# Shaping a minibinder for a bacterial general stress protein

This site poses a mixed chemical problem: hydrophobic side chains on a helix and neighbouring strands lie beside polar loops and exposed backbone. A binder has to cover the greasy parts while making up for any hydrogen bonds to water that it displaces. The target is a bacterial general stress protein containing an FMN-binding split barrel domain.

Target sequence: MNSVIKSEIRALRQNAHVAYIGSVNENGFPQIKGMLVLEHASMKTQYFSTNTSSKRVKQFLNNPKASVYYSDETRNKYKGALFTGTMEVCTDHDTKALLWRDGFEIYYPKGIDDEDYCVYKFTAETVNYYHGLSNLTLPIDDL

Starting minibinder, 64 residues: MTEEEMIEEIERLIEEIQKLAEELGVSKEVDEAIMYILFNPAGDDKEKAIEKHERLLKKVEAQA

Predicted complex (target, then binder):
């Protein structure tokens, strides 16, 4: 039972082209933003590259509580996995270099040290899986 | 530029980029770059989106 669900969670994440990140704004309201999934680290960790100037950078610096949602909405599947944890805004060279990909100079012309280039490092604590009426919440270390 | 003018400029740039990419046979790579600009780095800032699309256009033009 749990091994099938764990496999489903891994598949949802591996197959997603877009993840939906949750953040908390300065007034305490939840915010949701779609972001492209370009890198798969581990089940506990998800990286996103973004602009330092983006509104969510300020939100995560103020409140690091975050979520990342992956789903499959194709007919007869309707399943999703909600990862809950914290988002770190990384501006250090080594983390930015780790996520740097060839061709990124179009987005960040000064390269890895471009001031508008930063990285979100999401660290999950739990994952919740939904498929139909079934659900299960697991500690992330079980994956 | 007004917000409306920035949206129109982004749309114009995307159309021009996609037309040229189709002529050069690189539409898949270019479409992925356009999506990245719209979702990840430029999300909240239309002026930066314009700048990034302008750089993408120049890169595609250099392949012509």
């Amino acid at each position: 039972m749990n091994s099938v669900i764990k496999s489903e969670i891994r598949a949802l994440r591996q197959n997603a082209h877009v993840a939906y990140i949750g953040s908390v704004n300065e007034n305490g309201f939840p915010q949701i933003k779609g972001m492209l999934v370009l890198e798969h680290a581990s089940m506990k960790t998800q990286y996103f590259s973004t602009n330092t100037s983006s509104k969510r950078v300020k939100q995560f610096l103020n409140n690091p509580k975050a979520s990342v949602y992956y789903s499959d909405e194709t007919r007869n599947k309707y399943k999703g996995a909600l990862f809950t944890g914290t988002m770190e805004v990384c501006t250090d060279h080594d983390t930015k270099a780790l996520l740097w990909r060839d061709g990124f100079e179009i987005y960040y012309p000064k390269g890895i040290d471009d001031e508008d280039y930063c990285v979100y490092k999401f660290t999950a604590e739990t994952v919740n899986y939904y498929h139909g009426l079934s659900n299960l919440t697991l500690p992330i270390d079980d994956l | 530029m007004t917000e409306e003018e920035m949206i129109e400029e982004i749309e114009r740039l995307i159309e021009e980029i996609q037309k040229l990419a189709e002529e050069l046979g690189v539409s898949k790579e270019v479409d992925e770059a356009i999506m990245y600009i719209l979702f990840n780095p430029a999300g909240d800032d239309k002026e930066k989106a314009i700048e990034k699309h302008e750089r993408l256009l120049k890169k595609v033009e250099a392949q012509a």

All structures and binding outcomes here come from computed models of the complex, not from measurements.

The binder meets the target with helix 2, helix 3 and the loop connecting them. Each design is made from, and compared with, the parent sequence, meaning the best so far. Target residues are always marked as such; all others belong to the binder.

## 1. F39E+N40M

Q: What does F39E+N40M do at the end of helix 2?

A: It is predicted to impair binding. In the parent sequence, F39 lies against target G34 and L36, while N40 hydrogen-bonds to the backbone of target L36. The new design has no reliable placement. A charge beside leucine and the loss of an amide are both plausible costs.

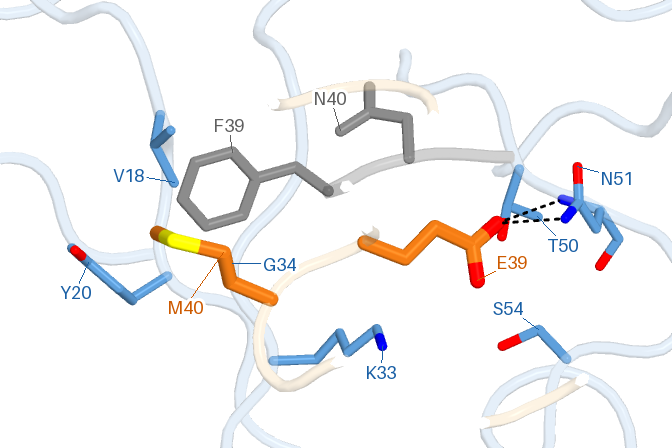
F39E+N40M near target K33, G34, T50 and N51, with old side chains gray, new ones orange and target residues blue. Only one of the repeated predictions is pictured each time, with dashes for its possible hydrogen bonds; the text goes by what most predictions agree on, which may be fewer bonds.

## 2. R55F+L56V

Q: How does helix 3 take R55F+L56V?

A: Predicted affinity is lower. Both original residues touch target I106, and R55 also hydrogen-bonds to its backbone. Phenylalanine cannot supply that bond, and valine has less reach than leucine. Either could matter, but the modelled complex is too uncertain to tell.

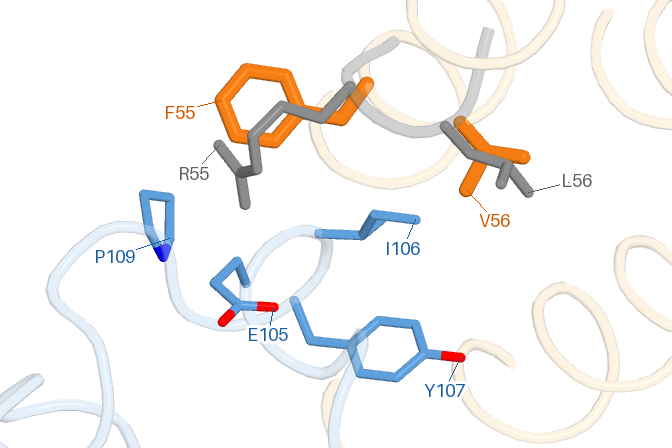
R55F+L56V beside target I106, Y107 and P109.

## 3. D44Y+K52M

Q: What follows when D44Y+K52M removes charges from the loop and helix 3?

A: This design is less likely to bind, by the model. D44 originally forms a salt bridge with target R56, and K52 hydrogen-bonds to target N51. No dependable arrangement emerges for the replacements, so blaming those lost polar groups is an inference.

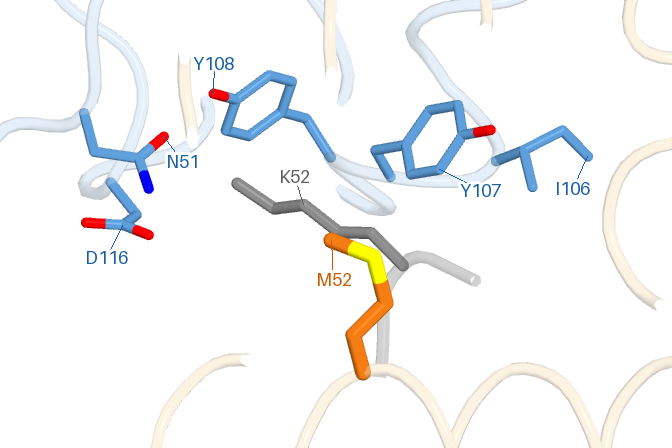
K52M with target N51, Y107 and D116.

## 4. L56N

Q: What is the effect of L56N alone in helix 3?

A: The change is predicted to be damaging. L56 rests on target I106, and with asparagine there the binder's position becomes uncertain. The two side chains are similar in size, suggesting that a polar amide is a poor partner for this isoleucine.

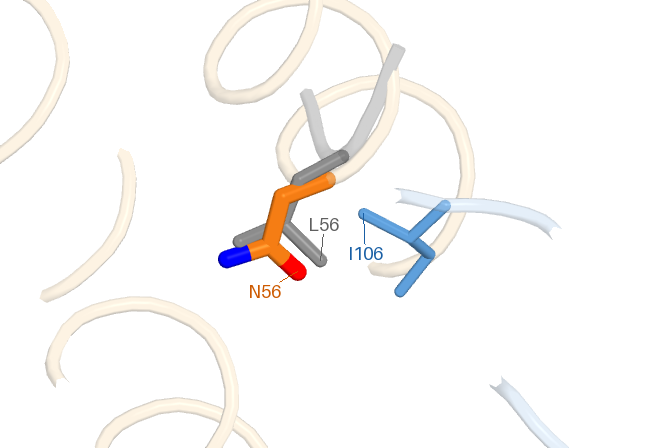
L56N next to target I106.

## 5. A33Q

Q: How does A33Q in helix 2 fare?

A: It is predicted to improve binding. Alanine sits against target Y107, whereas the longer glutamine only grazes target I106 and Y107. Meanwhile, N40 gives up target M35 and L36 for a hydrogen bond to target T50. These contacts do not clearly explain the gain. A33Q is carried forward.

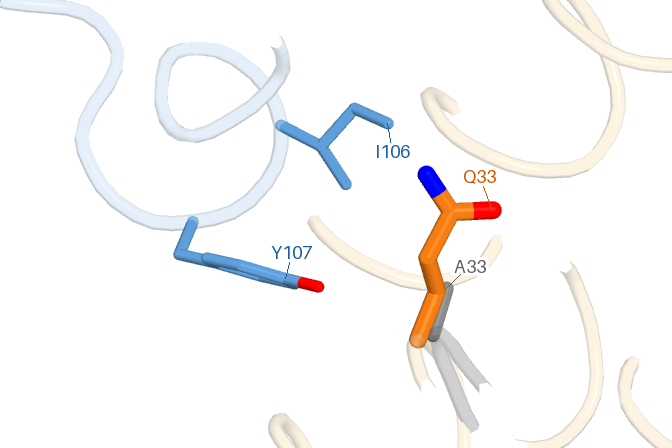
A33Q beside target I106 and Y107.

## 6. E32W+N40T

Q: What comes of E32W+N40T, also in helix 2?

A: The pair is predicted to impair binding. In the parent sequence, E32 touches target H17 and N40 hydrogen-bonds to target T50. Tryptophan adds bulk and threonine shortens the polar reach, but without a trustworthy structure neither can be singled out.

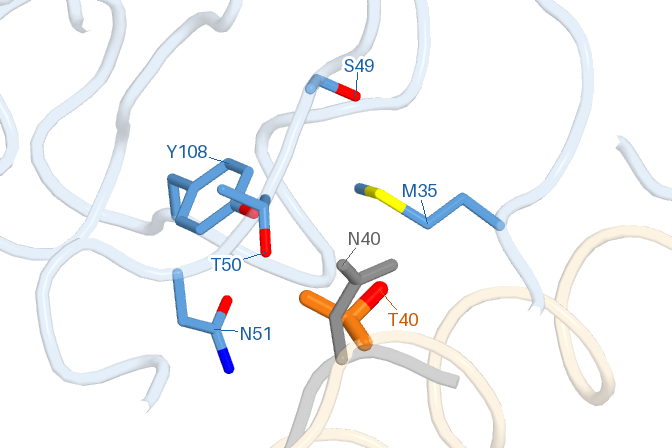
N40T among target M35, S49, T50 and N51.

## 7. Q33S+K59Y

Q: What happens with Q33S+K59Y, one change in each interface helix?

A: Predicted affinity falls. Beforehand, Q33 lightly brushes target I106 and Y107, and K59 leans on target I106. The model cannot place the new design reliably, leaving open whether the short serine, the bulky tyrosine or their combination is responsible.

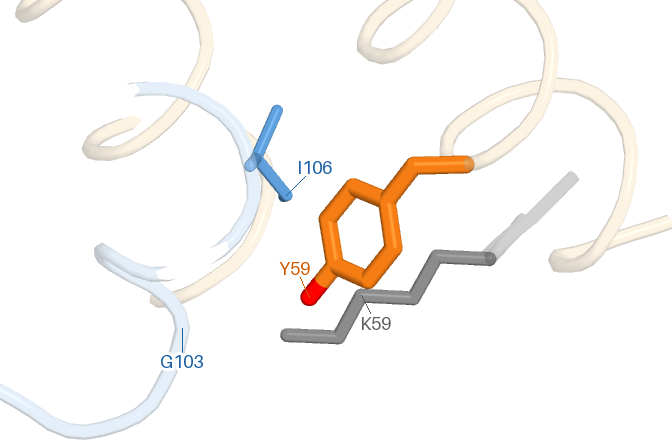
K59Y near target G103 and I106.

## 8. P41G+K59Y

Q: How does K59Y behave with a loop change, in P41G+K59Y?

A: This combination is predicted to be strongly advantageous. P41 only skims target N51 and S53, while G41 makes a backbone hydrogen bond to target N51. Y59 takes over lysine's contact with target I106. Q33 now settles against target G103 and I106 and bonds to the backbone of target D102, although Y36 and N40 lose hydrogen bonds to target S49 and T50, respectively.

Glycine frees a backbone that proline constrains, and tyrosine offers a broad packing face. Either may contribute, and both join A33Q in the parent sequence.

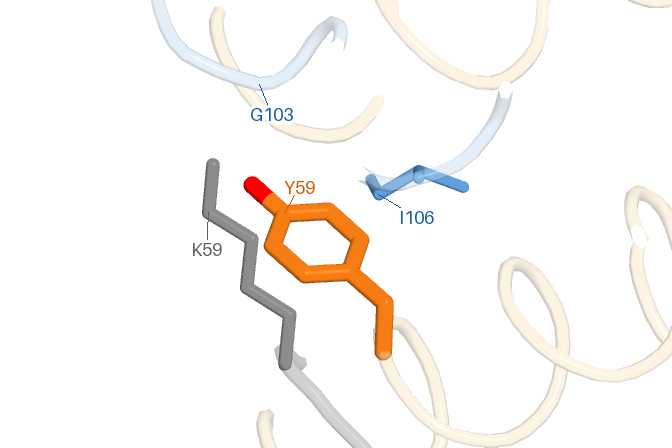
K59Y alongside target G103 and I106.

## 9. D45H+K48N

Q: What does D45H+K48N do where the loop meets helix 3?

A: Predicted affinity is much lower. H45 makes fuller contact with target S53 than aspartate does, but N48 scarcely reaches target D116, which K48 lies against. D44 also loses backbone hydrogen bonds to target S53. Removing a positive charge near an acid may be costly, though the changes are not separated.

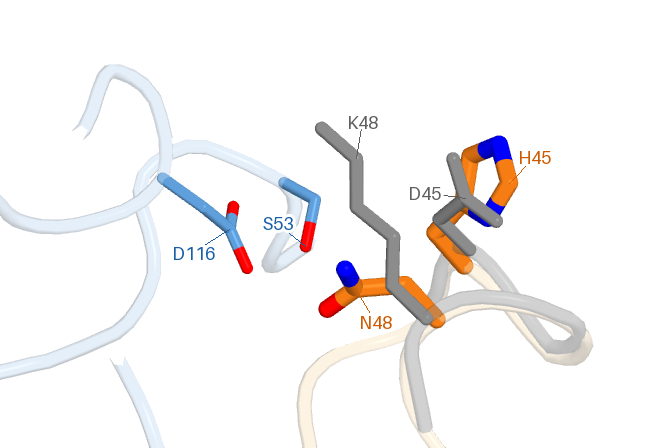
D45H+K48N with target S53 and D116.

## 10. I37V+F39I

Q: How does helix 2 respond to I37V+F39I?

A: By the model, binding becomes less likely. V37, a methyl group smaller, keeps little of isoleucine's contact with target Y107. I39 retains phenylalanine's contacts with target V18, K33 and L36 and adds target M35. Thinner packing at position 37 is therefore a possible cause.

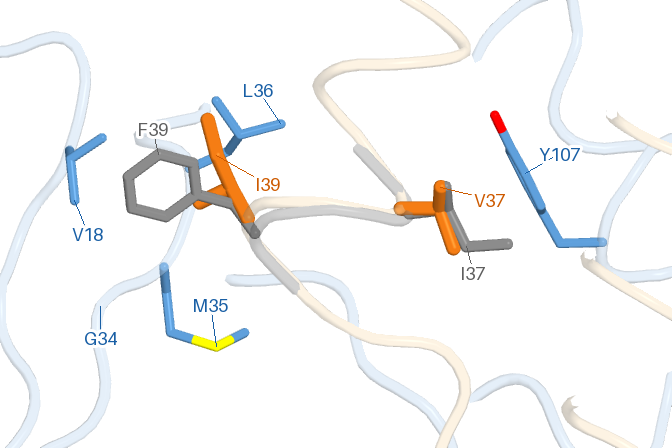
I37V+F39I near target V18, M35, L36 and Y107.

## 11. R55V

Q: What is the result of R55V in helix 3?

A: It is predicted to be severely damaging. Valine still touches target I106, but loses arginine's hydrogen bond to that backbone and its contact with target P109. L56 also shifts from target I106 to target Y107. Position 55 appears to need both length and a hydrogen-bond donor.

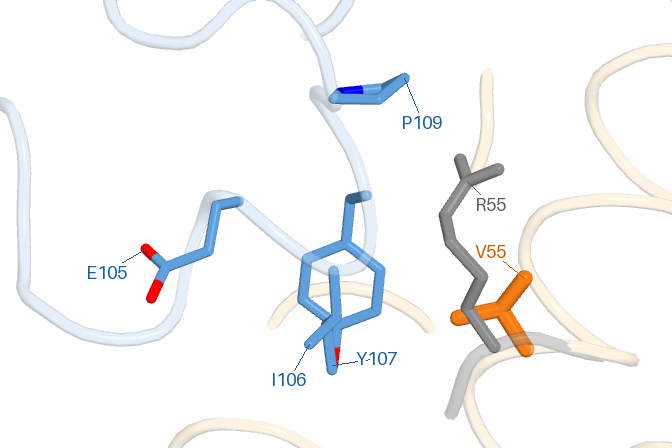
R55V beside target I106, Y107 and P109.

## 12. K52M

Q: What does K52M do by itself?

A: It is predicted to impair binding. Methionine lies against target N51 and Y107, but lacks lysine's hydrogen bond to target N51 and salt bridge to target D116. Q33 loses contacts too, and new salt bridges from D44 and K48 do not make up the difference. Since methionine roughly preserves lysine's shape, the charged tip probably matters.

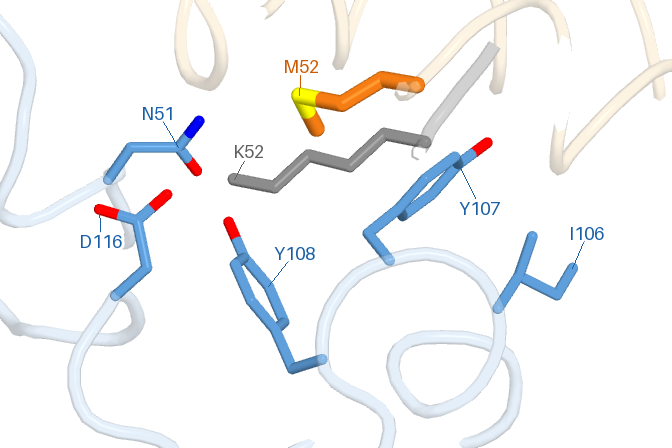
K52M among target N51, Y107 and D116.

## 13. K52R+R55T

Q: How does K52R+R55T in helix 3 compare?

A: The design is far less likely to bind, by the model, and finds no convincing placement. R52 keeps the charge that K52 presents to target D116, though in a larger group. T55 is probably too short for arginine's bond to the backbone of target I106. That would agree with R55V, but K52R may also contribute.

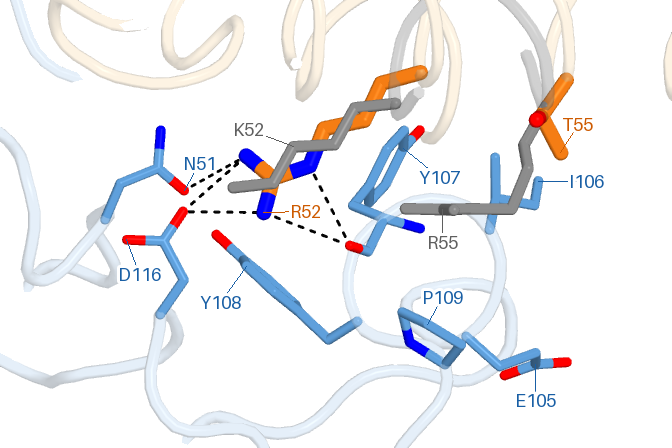
K52R+R55T with target N51, I106, P109 and D116.

## 14. G43N

Q: What follows from G43N in the connecting loop?

A: Predicted affinity drops sharply. Glycine lightly touches target N51, S53 and S54, whereas asparagine finds no lasting partner. Neighbouring D44 loses its backbone hydrogen bonds to target S53. The loop may rely on glycine's small size or flexibility to lie close to the target.

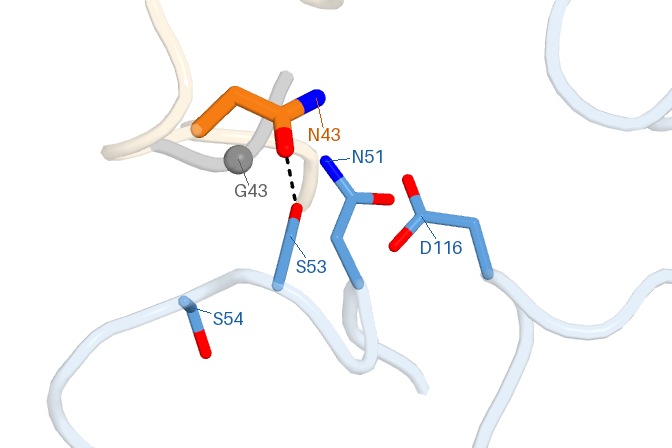
G43N near target N51, S53 and S54.

## 15. K48R

Q: How does K48R in helix 3 fare?

A: It is predicted to be tolerated, with little change either way. Arginine keeps lysine's contact with target D116 and adds a salt bridge, while Q33 loses its bond to target D102. Either long, positive side chain seems to suit this spot. The parent sequence keeps K48.

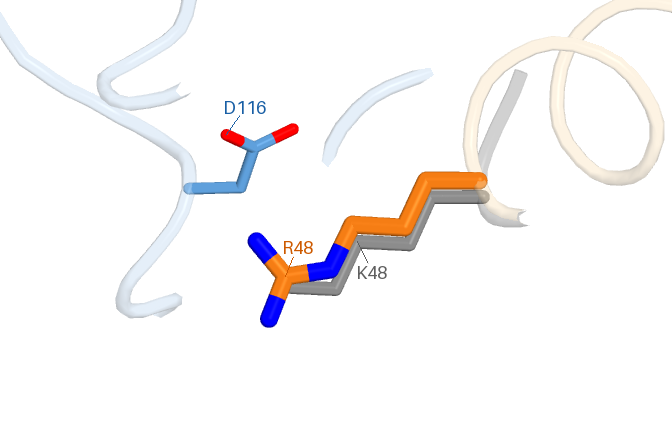
K48R next to target D116.

## 16. Q33T+K48Q

Q: What does Q33T+K48Q do across the two helices?

A: It is predicted to impair binding greatly. In the parent sequence, Q33 reaches target D102, G103, I106 and Y107, and K48 meets target D116. The new complex is too uncertain to read. Threonine's branched side chain suits helices poorly and glutamine removes a positive charge, so either change could be at fault.

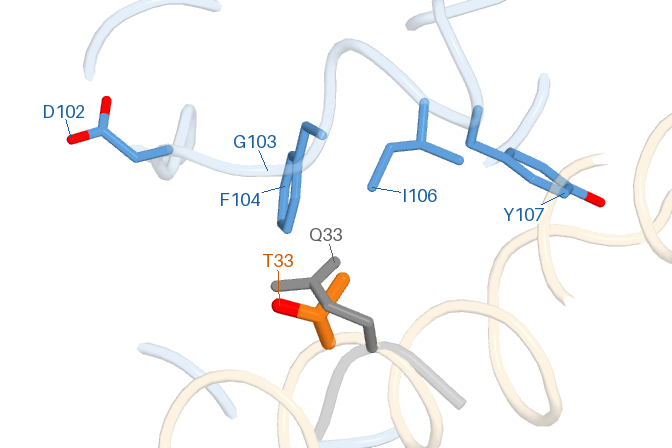
Q33T beside target D102, G103, I106 and Y107.

## 17. F39I

Q: What happens with F39I alone?

A: Predicted affinity is about the same. Like phenylalanine, isoleucine covers target V18 and L36 and bonds through its backbone to target K33; it also reaches target M35. A ring seems unnecessary here, which points to I37V as the liability in design 10. The parent sequence keeps F39.

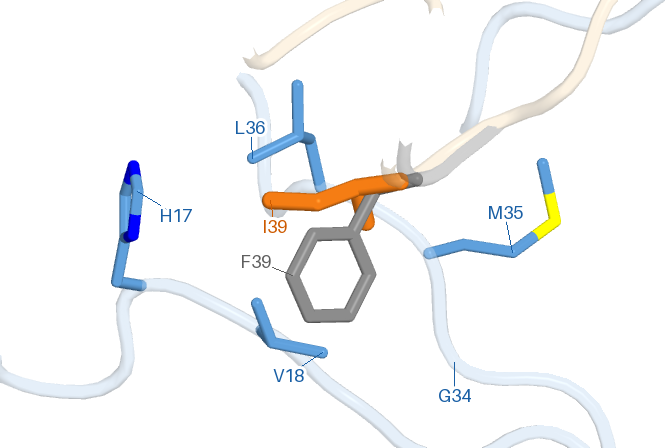
F39I with target V18, M35 and L36.

## 18. Q33A+F39Q

Q: How does helix 2 take Q33A+F39Q?

A: The pair is predicted to be tolerated, with no clear gain, and is not carried forward. A33 gives up glutamine's wider contacts but rests on target Y107. Q39 loses target V18, yet keeps target L36 and the backbone bond to target K33.

N40 gains backbone bonds to target T50 and N51, while G41 loses its bond to target N51 and D44 its backbone pairing with target S53. Such exchanges suggest that no single loop hydrogen bond explains the earlier outcomes.

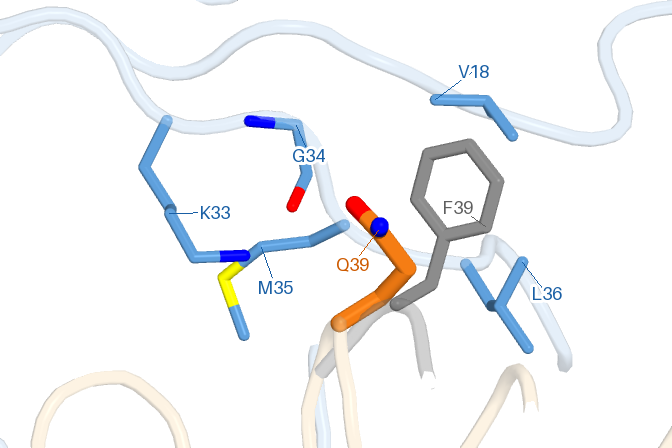
F39Q near target V18, K33 and L36.

## What this target wants from a binder

The best design overall is design 8, which carries A33Q+P41G+K59Y. Its interface is modelled with confidence, and its predicted binding is far better than that of the starting sequence.

Final sequence: MTEEEMIEEIERLIEEIQKLAEELGVSKEVDEQIMYILFNGAGDDKEKAIEKHERLLKYVEAQA

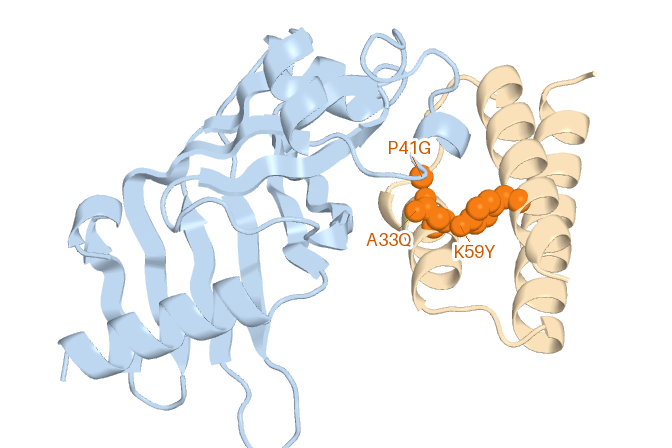
The whole final complex, with the target pale blue, the binder pale orange and the side chains changed by A33Q+P41G+K59Y as orange spheres.

The predictions favor hydrophobic cover for target I106 and Y107, supplied by L56 and I37, with Y59 also on target I106. Nearby Q33 helps when first introduced, although alanine serves alongside F39Q. Y36 nestles among target L36, L38, F104, Y107 and Y108; it looks central but is never varied.

Around that patch, the predictions favor long, positive side chains: R55 for the backbone of target I106, K52 for target N51 and D116, and lysine or arginine at position 48. Along the target's strands and adjoining loop, they favor designs that keep polar N40 and D44 and glycine at positions 41 and 43, though the benefit of G41 is not separated from that of Y59. Position 39 is more permissive, perhaps because its hydrogen bond uses the backbone.

By the model, the changes to avoid are shortening I37 or R55, making L56 polar, removing the charge of K52 and putting a larger residue in place of G43.